User: Which surface does this nanobody cover on TsaB, the dimerization subunit of the tRNA threonylcarbamoyltransferase complex, from Bacteroidota?

Target sequence: MGVLLCIETSTKNCSISLWDGRHMVASKSERGERFIHGERLHVLIKELLKESSVDFDMLDGVCVGKGPGSYTGLRIGVSTAKGLCYAAGKPLYSVPTLGCFDFSSCTTPYVITVLDARRDEVYAQVWRSSESGVLPEGSVEAVIISDESWKALQRESVTVVGEGAIKIGQFMTKVPADWQLQANSYPDAKYMGQHLTNLPKAEDVAYFEPYYLKDFVAEKSKKKFF

Starting nanobody: DVQLVESGGGLVHPGGSLRLSCAASGRTSSLKVMGWFRQAPGKDREFVAAIYLKSDARYYADSVQGRFTISRDNDKNSVYLQMNSLKPEDTAVYYCAATDRYVSSFTEEKFGYWGRGTQVTVSS

Modelled complex:
């Protein structure tokens, strides 16, 4: 597993973290009303490594949030991660941005992580709680919010996490009583640790691309999975 | 046009409970969201909880999830914040806030109506 630098920049939250195996050594984040990632990301990385007494050659790899999310933030974060990996000969890993939330505060059997999209849409991933953490259920989807959204889960206890959760109250006429809505939560590199013990194969540094918003097709809630 | 009046603040030991009330008056029929923000000394005002008056959707900041409960009465002119398992970090002035439009985020600039605040102090 080794020493990994994690980068999550898919939203206006510019964040990094440093992990030694399953132990988080340090993290930094900076969020504002505009994207500051081009100006700040390299500075934050330098500061984090210096404060942790870790030079870049000690890293065993870099892990980046791959989206979906903002084109501007993703491009900067992914380009930085690719540049670091290329220059130092370190492997590049990626994880889904919708998995970069704090699941430890969620006590419900299901969690839906959401990012804001256009109009009445969110990008969403469903997670099932287990003894060993959370497991994804299905794929990342663009979902149109309505009273039919996630209908099978409306009888379950669910936590909805992320800035897109604000659309639940706006576009559903009655929110299920057992749902908990956390709209002031953002993806952050400090939450990437749960993915580091089961990282997929290293990415091809030259050809890796993030998930951009235009790669998803919105689905109406009445469209079942079939 | 809309006036918000908070009550129920006070001093309590860690682990204790308080219930805040916010009474809305004036042209309240246009309101879409009501909620609570707080400001600790030397810090920015931060979101605590909100309720959407049409859908009854309830939102909480991560730091209060599971401990605080927002609710409203049947006439929808008052909202409440039940604060349980209080910690010293919850010490702040608590403000009732409201808006007559749906918002893209729970930040203070999105809310047009504010109460004058009520002090909550959690101290041993």

Model: It covers the target's A165–F171 helix, the W179–Q182 strand and neighboring loops, using CDR2, CDR3 and some framework. Numbering is sequential along each chain, with no antibody scheme. All structures and binding effects here are computed, and none has been tested experimentally.

User: Starting in the nanobody's CDR3, what does F106→Y do?

Model: It is predicted to be very harmful. F106 rests against target I166 and A183, with its backbone hydrogen-bonded to N184; with tyrosine, no reliable binding pose emerges. The added hydroxyl may be hard to accommodate on this nonpolar patch.

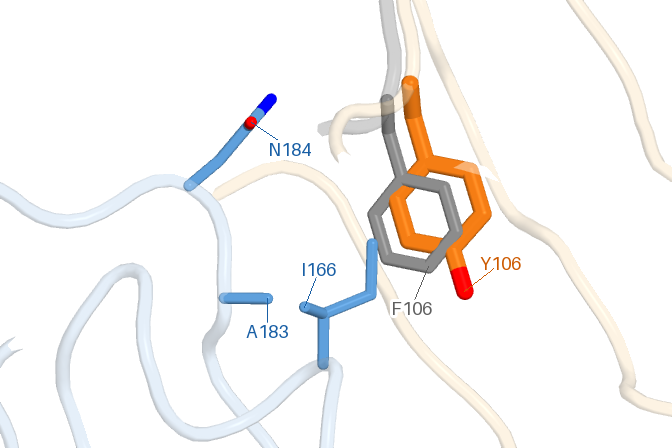
F106→Y beside target I166, A183 and N184, with the old side chain gray, the new one orange and target residues blue. Only one of the repeated predictions is pictured each time, with dashes for its possible hydrogen bonds; the description keeps to bonds found in a majority of the models.

User: And R58→M/S104→F?

Model: The modelled interaction gets weaker. Position 58 in CDR2 only grazes target L181 either way. In CDR3, serine's light touch on target I166 gives way to phenylalanine lying against Q170, while framework Y60 and Q65 lose their hydrogen bonds to the target strand. Neither replacement can be blamed individually.

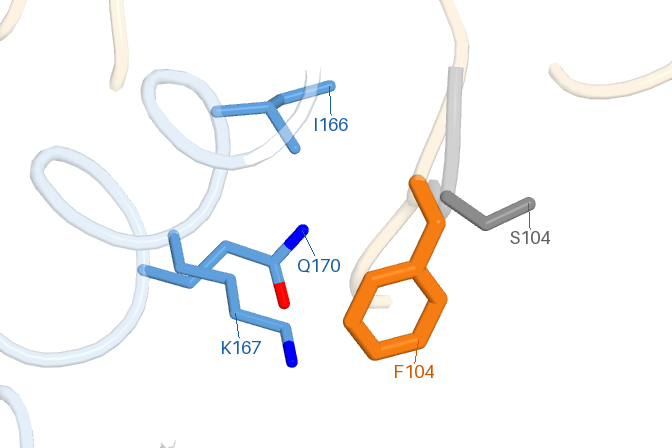
S104→F near target I166, K167 and Q170.

User: What about A57→I in CDR2?

Model: The prediction is a large loss. Alanine sits against target V175, whereas isoleucine leaves the complex without a dependable pose. There is probably too little room for a branched side chain.

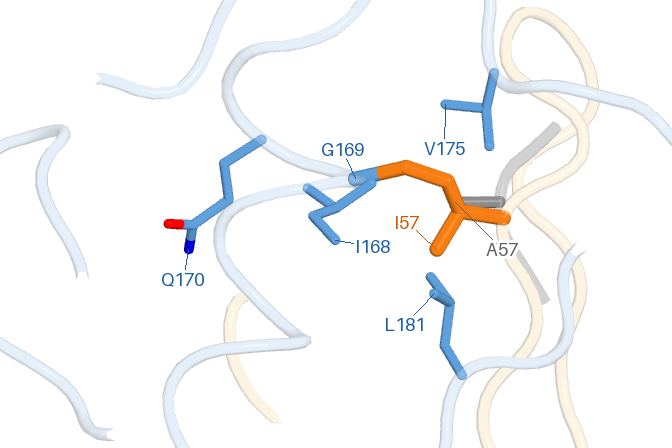
A57→I among target G169, V175 and L181.

User: How does Y59→F/F106→W fare?

Model: This pair is predicted to be harmful. In CDR2, F59 keeps tyrosine's packing on target A165, I166, L181 and A183, but lacks the hydroxyl that bonds to the helix backbone. W106 retains target I166 and loses A183 and N184, and the framework's bonds to the strand disappear too. Either replacement could be responsible. Since tryptophan still permits a pose here, size alone seems a poor explanation for the F106→Y result.

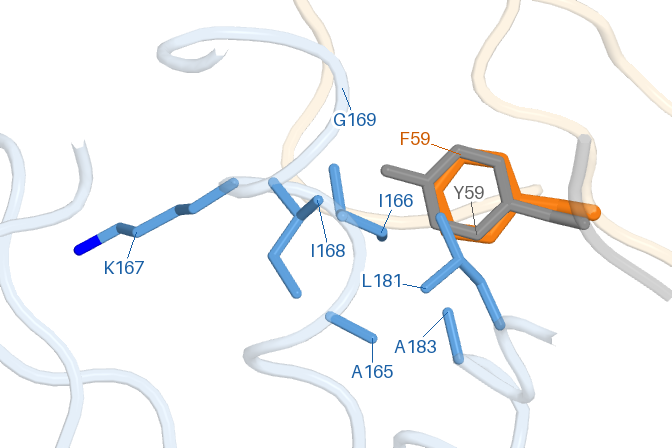
Y59→F beside target A165, I166, G169, L181 and A183.

User: What happens with S55→R?

Model: It weakens the modelled interaction. This CDR2 serine hydrogen-bonds to the backbone of target G169, and arginine bonds to that of Q170 instead. The framework gains contact with target A183, but nanobody A57, Q65 and Y102 all lose contacts. A short side chain may let the loop sit better against the helix end.

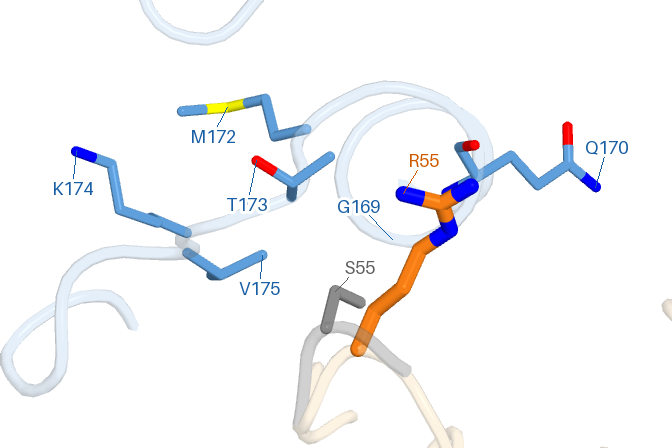
S55→R near target G169, Q170 and K174.

User: And Y59→R?

Model: Predicted binding gets much weaker, and no convincing pose remains. Tyrosine combines a ring lying between the target's helix and strand with a hydroxyl bonding to the backbone of A165, I166 and G169. Arginine can donate hydrogen bonds, but its flexible, charged side chain probably suits this nonpolar recess poorly.

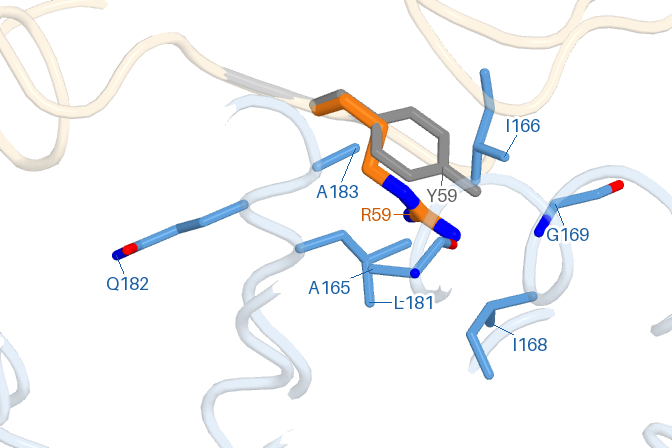
Y59→R, laid onto the earlier design's pose, with target A165, I166, G169 and L181.

User: What does Y102→K do in CDR3?

Model: The modelled interaction gets stronger, and this variant becomes the incumbent. Tyrosine leans on target Q170, while lysine reaches both Q170 and F171, perhaps because its flexible carbon chain can follow the helix surface. Nanobody Y60 and Q65 again lose their bonds to the strand, so that loss alone need not make a variant worse.

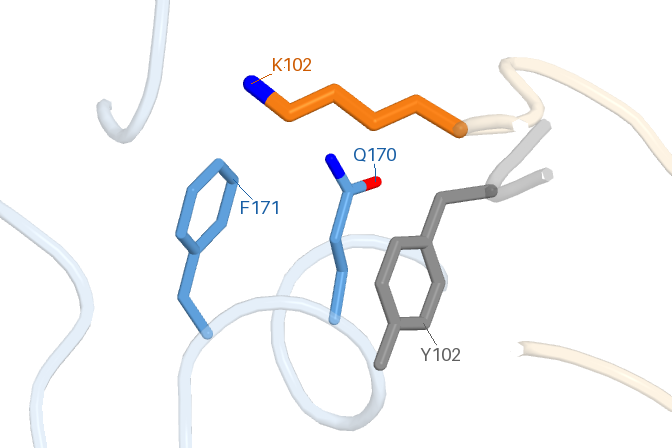
Y102→K next to target Q170 and F171.

User: With K102 carried forward, how about D56→G/R58→G?

Model: Against the new incumbent, the pair is predicted to be harmful. D56's faint contact with target K174 vanishes, and position 58 still just brushes target L181. Such small contact changes explain little, though the glycines might make CDR2 too flexible.

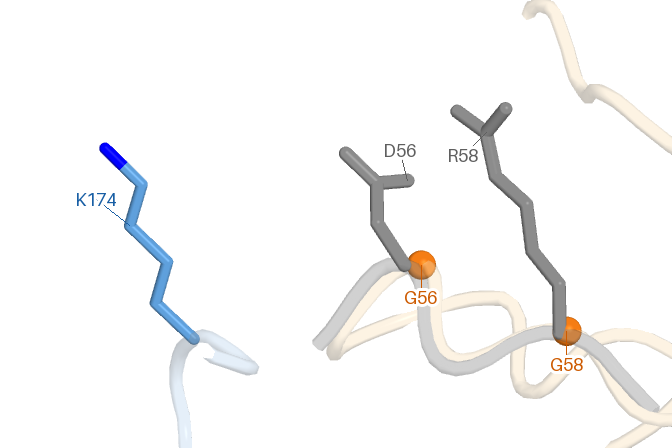
D56→G/R58→G, shown with target K174.

User: And R58→S/Y59→G?

Model: The modelled interaction becomes far weaker, with no trustworthy pose. R58 has only marginal contact with target L181, whereas glycine at 59 removes both the ring's packing and the hydroxyl's bonds to the helix. That makes Y59→G the likelier cause, although this variant doesn't isolate it.

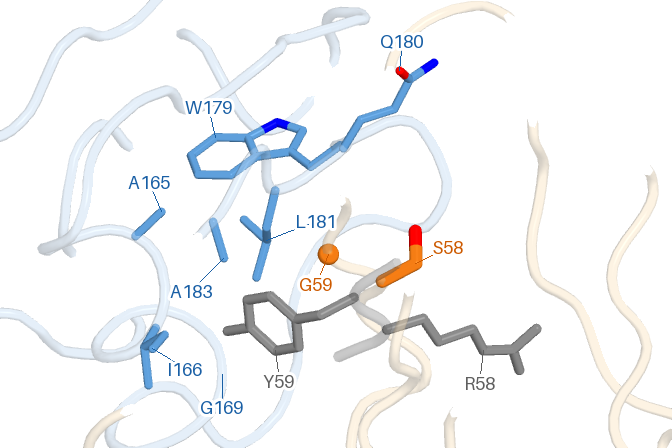
R58→S/Y59→G near target A165, I166, G169 and L181.

User: What is the effect of A57→V?

Model: It is predicted to be severely harmful. The incumbent's alanine lies just within reach of target G169, V175 and L181, and with valine no credible pose is found. Both valine and isoleucine branch close to the backbone, which suggests this spot cannot take that bulk.

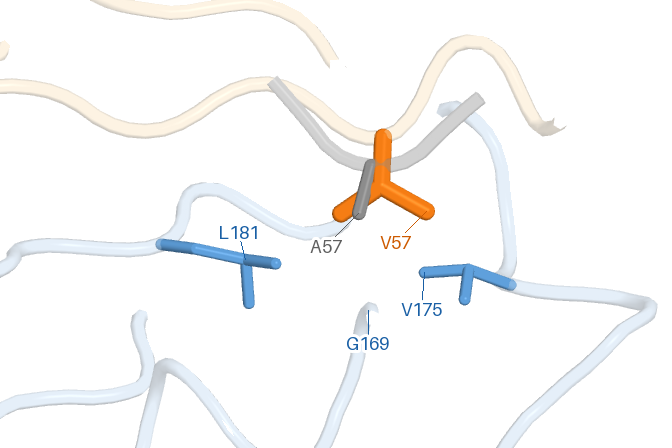
A57→V among target G169, V175 and L181.

User: How does V103→T compare?

Model: Modelled binding weakens. At this CDR3 position, valine and threonine both skim target I166 and Q170, so the contacts don't explain the difference. Exchanging a methyl for a hydroxyl might be unfavorable beside the nonpolar I166.

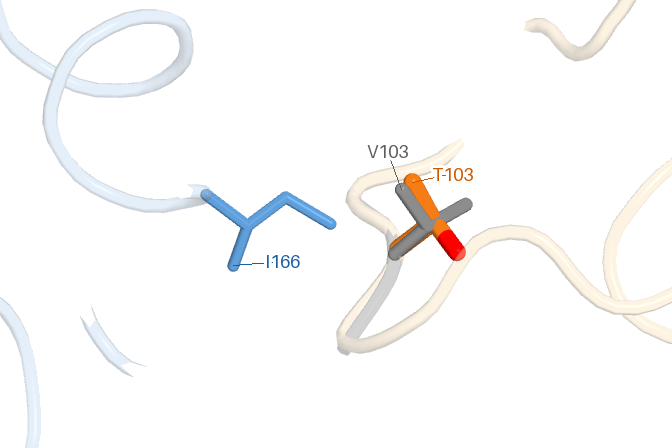
V103→T beside target I166.

User: What about Y52→F in CDR2?

Model: This replacement is predicted to be helpful and joins K102 in the incumbent. Tyrosine lies against target G169 and Q170; phenylalanine keeps those contacts and adds I166. Without the hydroxyl, the ring can presumably settle more closely onto the helix.

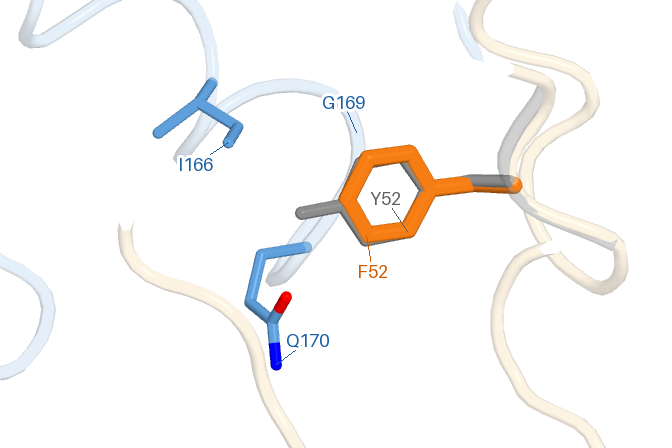
Y52→F against target I166, G169 and Q170.

User: And A57→G/F106→L on that incumbent?

Model: Together they strengthen the modelled interaction, and both are carried forward. Alanine's packing on target G169 gives way to glycine lightly touching V175 and L181. L106 keeps phenylalanine's contact with target I166 and restores the backbone bond to N184 seen at the start.

Nearby, nanobody D56 gains a salt bridge to target K174, R58 a backbone bond to L181, and Y59 packing on G169. Nanobody K54, S55 and K102 give up some packing. The smaller side chains may let the loops reseat, but neither replacement can take the credit alone.

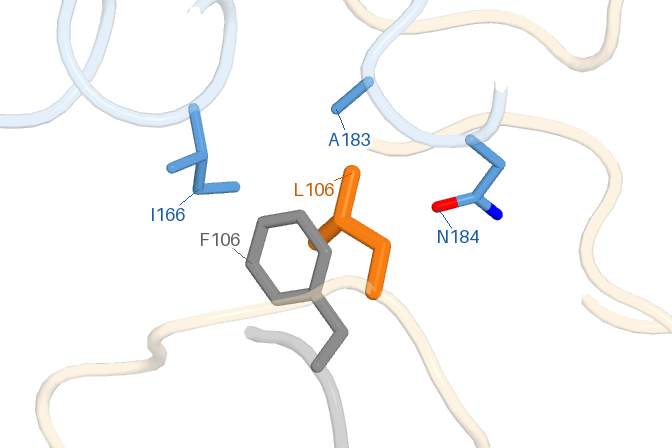
F106→L beside target I166, A183 and N184.

User: What does F52→W/K102→Y do?

Model: The modelled interaction gets much weaker. W52 covers target I166, G169 and Q170, as phenylalanine does. Y102 presses on target Q170, where the incumbent's lysine only grazes Q170 and F171. The framework gains contacts with target Q182 and A183, while nanobody Y59 loses its packing on A183 and Q65 its bond to T159. Bulkier rings may shift the nanobody, and undoing Y102→K plausibly contributes, but the two effects aren't separated.

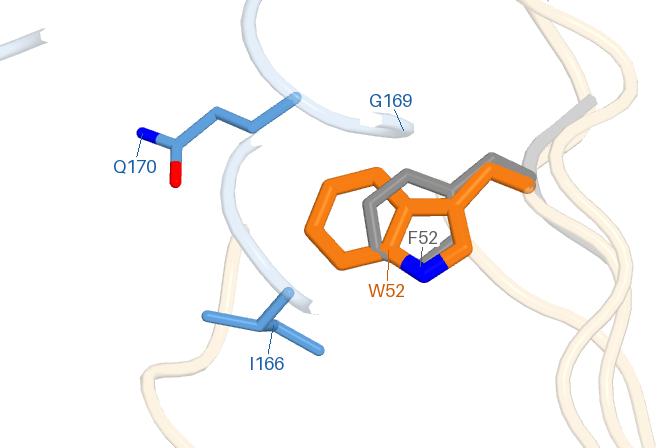
F52→W against target I166, G169 and Q170.

User: Which design comes out best overall?

Model: The one carrying Y52→F/A57→G/Y102→K/F106→L. Its predicted binding is far stronger than the starting nanobody's, and its interface is modelled with confidence.

Final sequence: DVQLVESGGGLVHPGGSLRLSCAASGRTSSLKVMGWFRQAPGKDREFVAAIFLKSDGRYYADSVQGRFTISRDNDKNSVYLQMNSLKPEDTAVYYCAATDRKVSSLTEEKFGYWGRGTQVTVSS

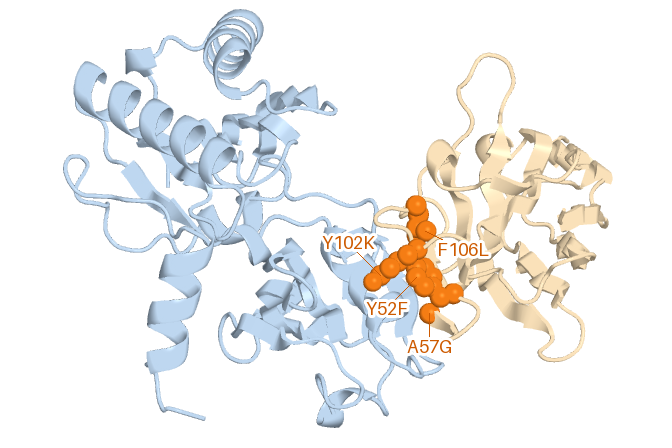
The whole final complex, with the target pale blue, the nanobody pale orange and side chains that differ from the start as orange spheres.

User: So what does this target want from a binder?

Model: The predictions favor a close fit around target I166, G169 and Q170. Nanobody Y59 appears central, supplying a ring between helix and strand and a hydroxyl for the helix backbone. Around it, they favor phenylalanine at 52, serine at 55, lysine at 102 and valine at 103, plus glycine at 57 paired with leucine at 106. In the best model, nanobody D56 meets target K174, and the backbones of R58 and Y60 bond to target L181.

They argue against branched side chains at 57, arginine at 55 or 59, threonine at 103 and tyrosine at 106. Every variant that replaces Y59 or R58, or introduces tryptophan, is also predicted to bind more weakly, though most of that evidence comes from paired replacements.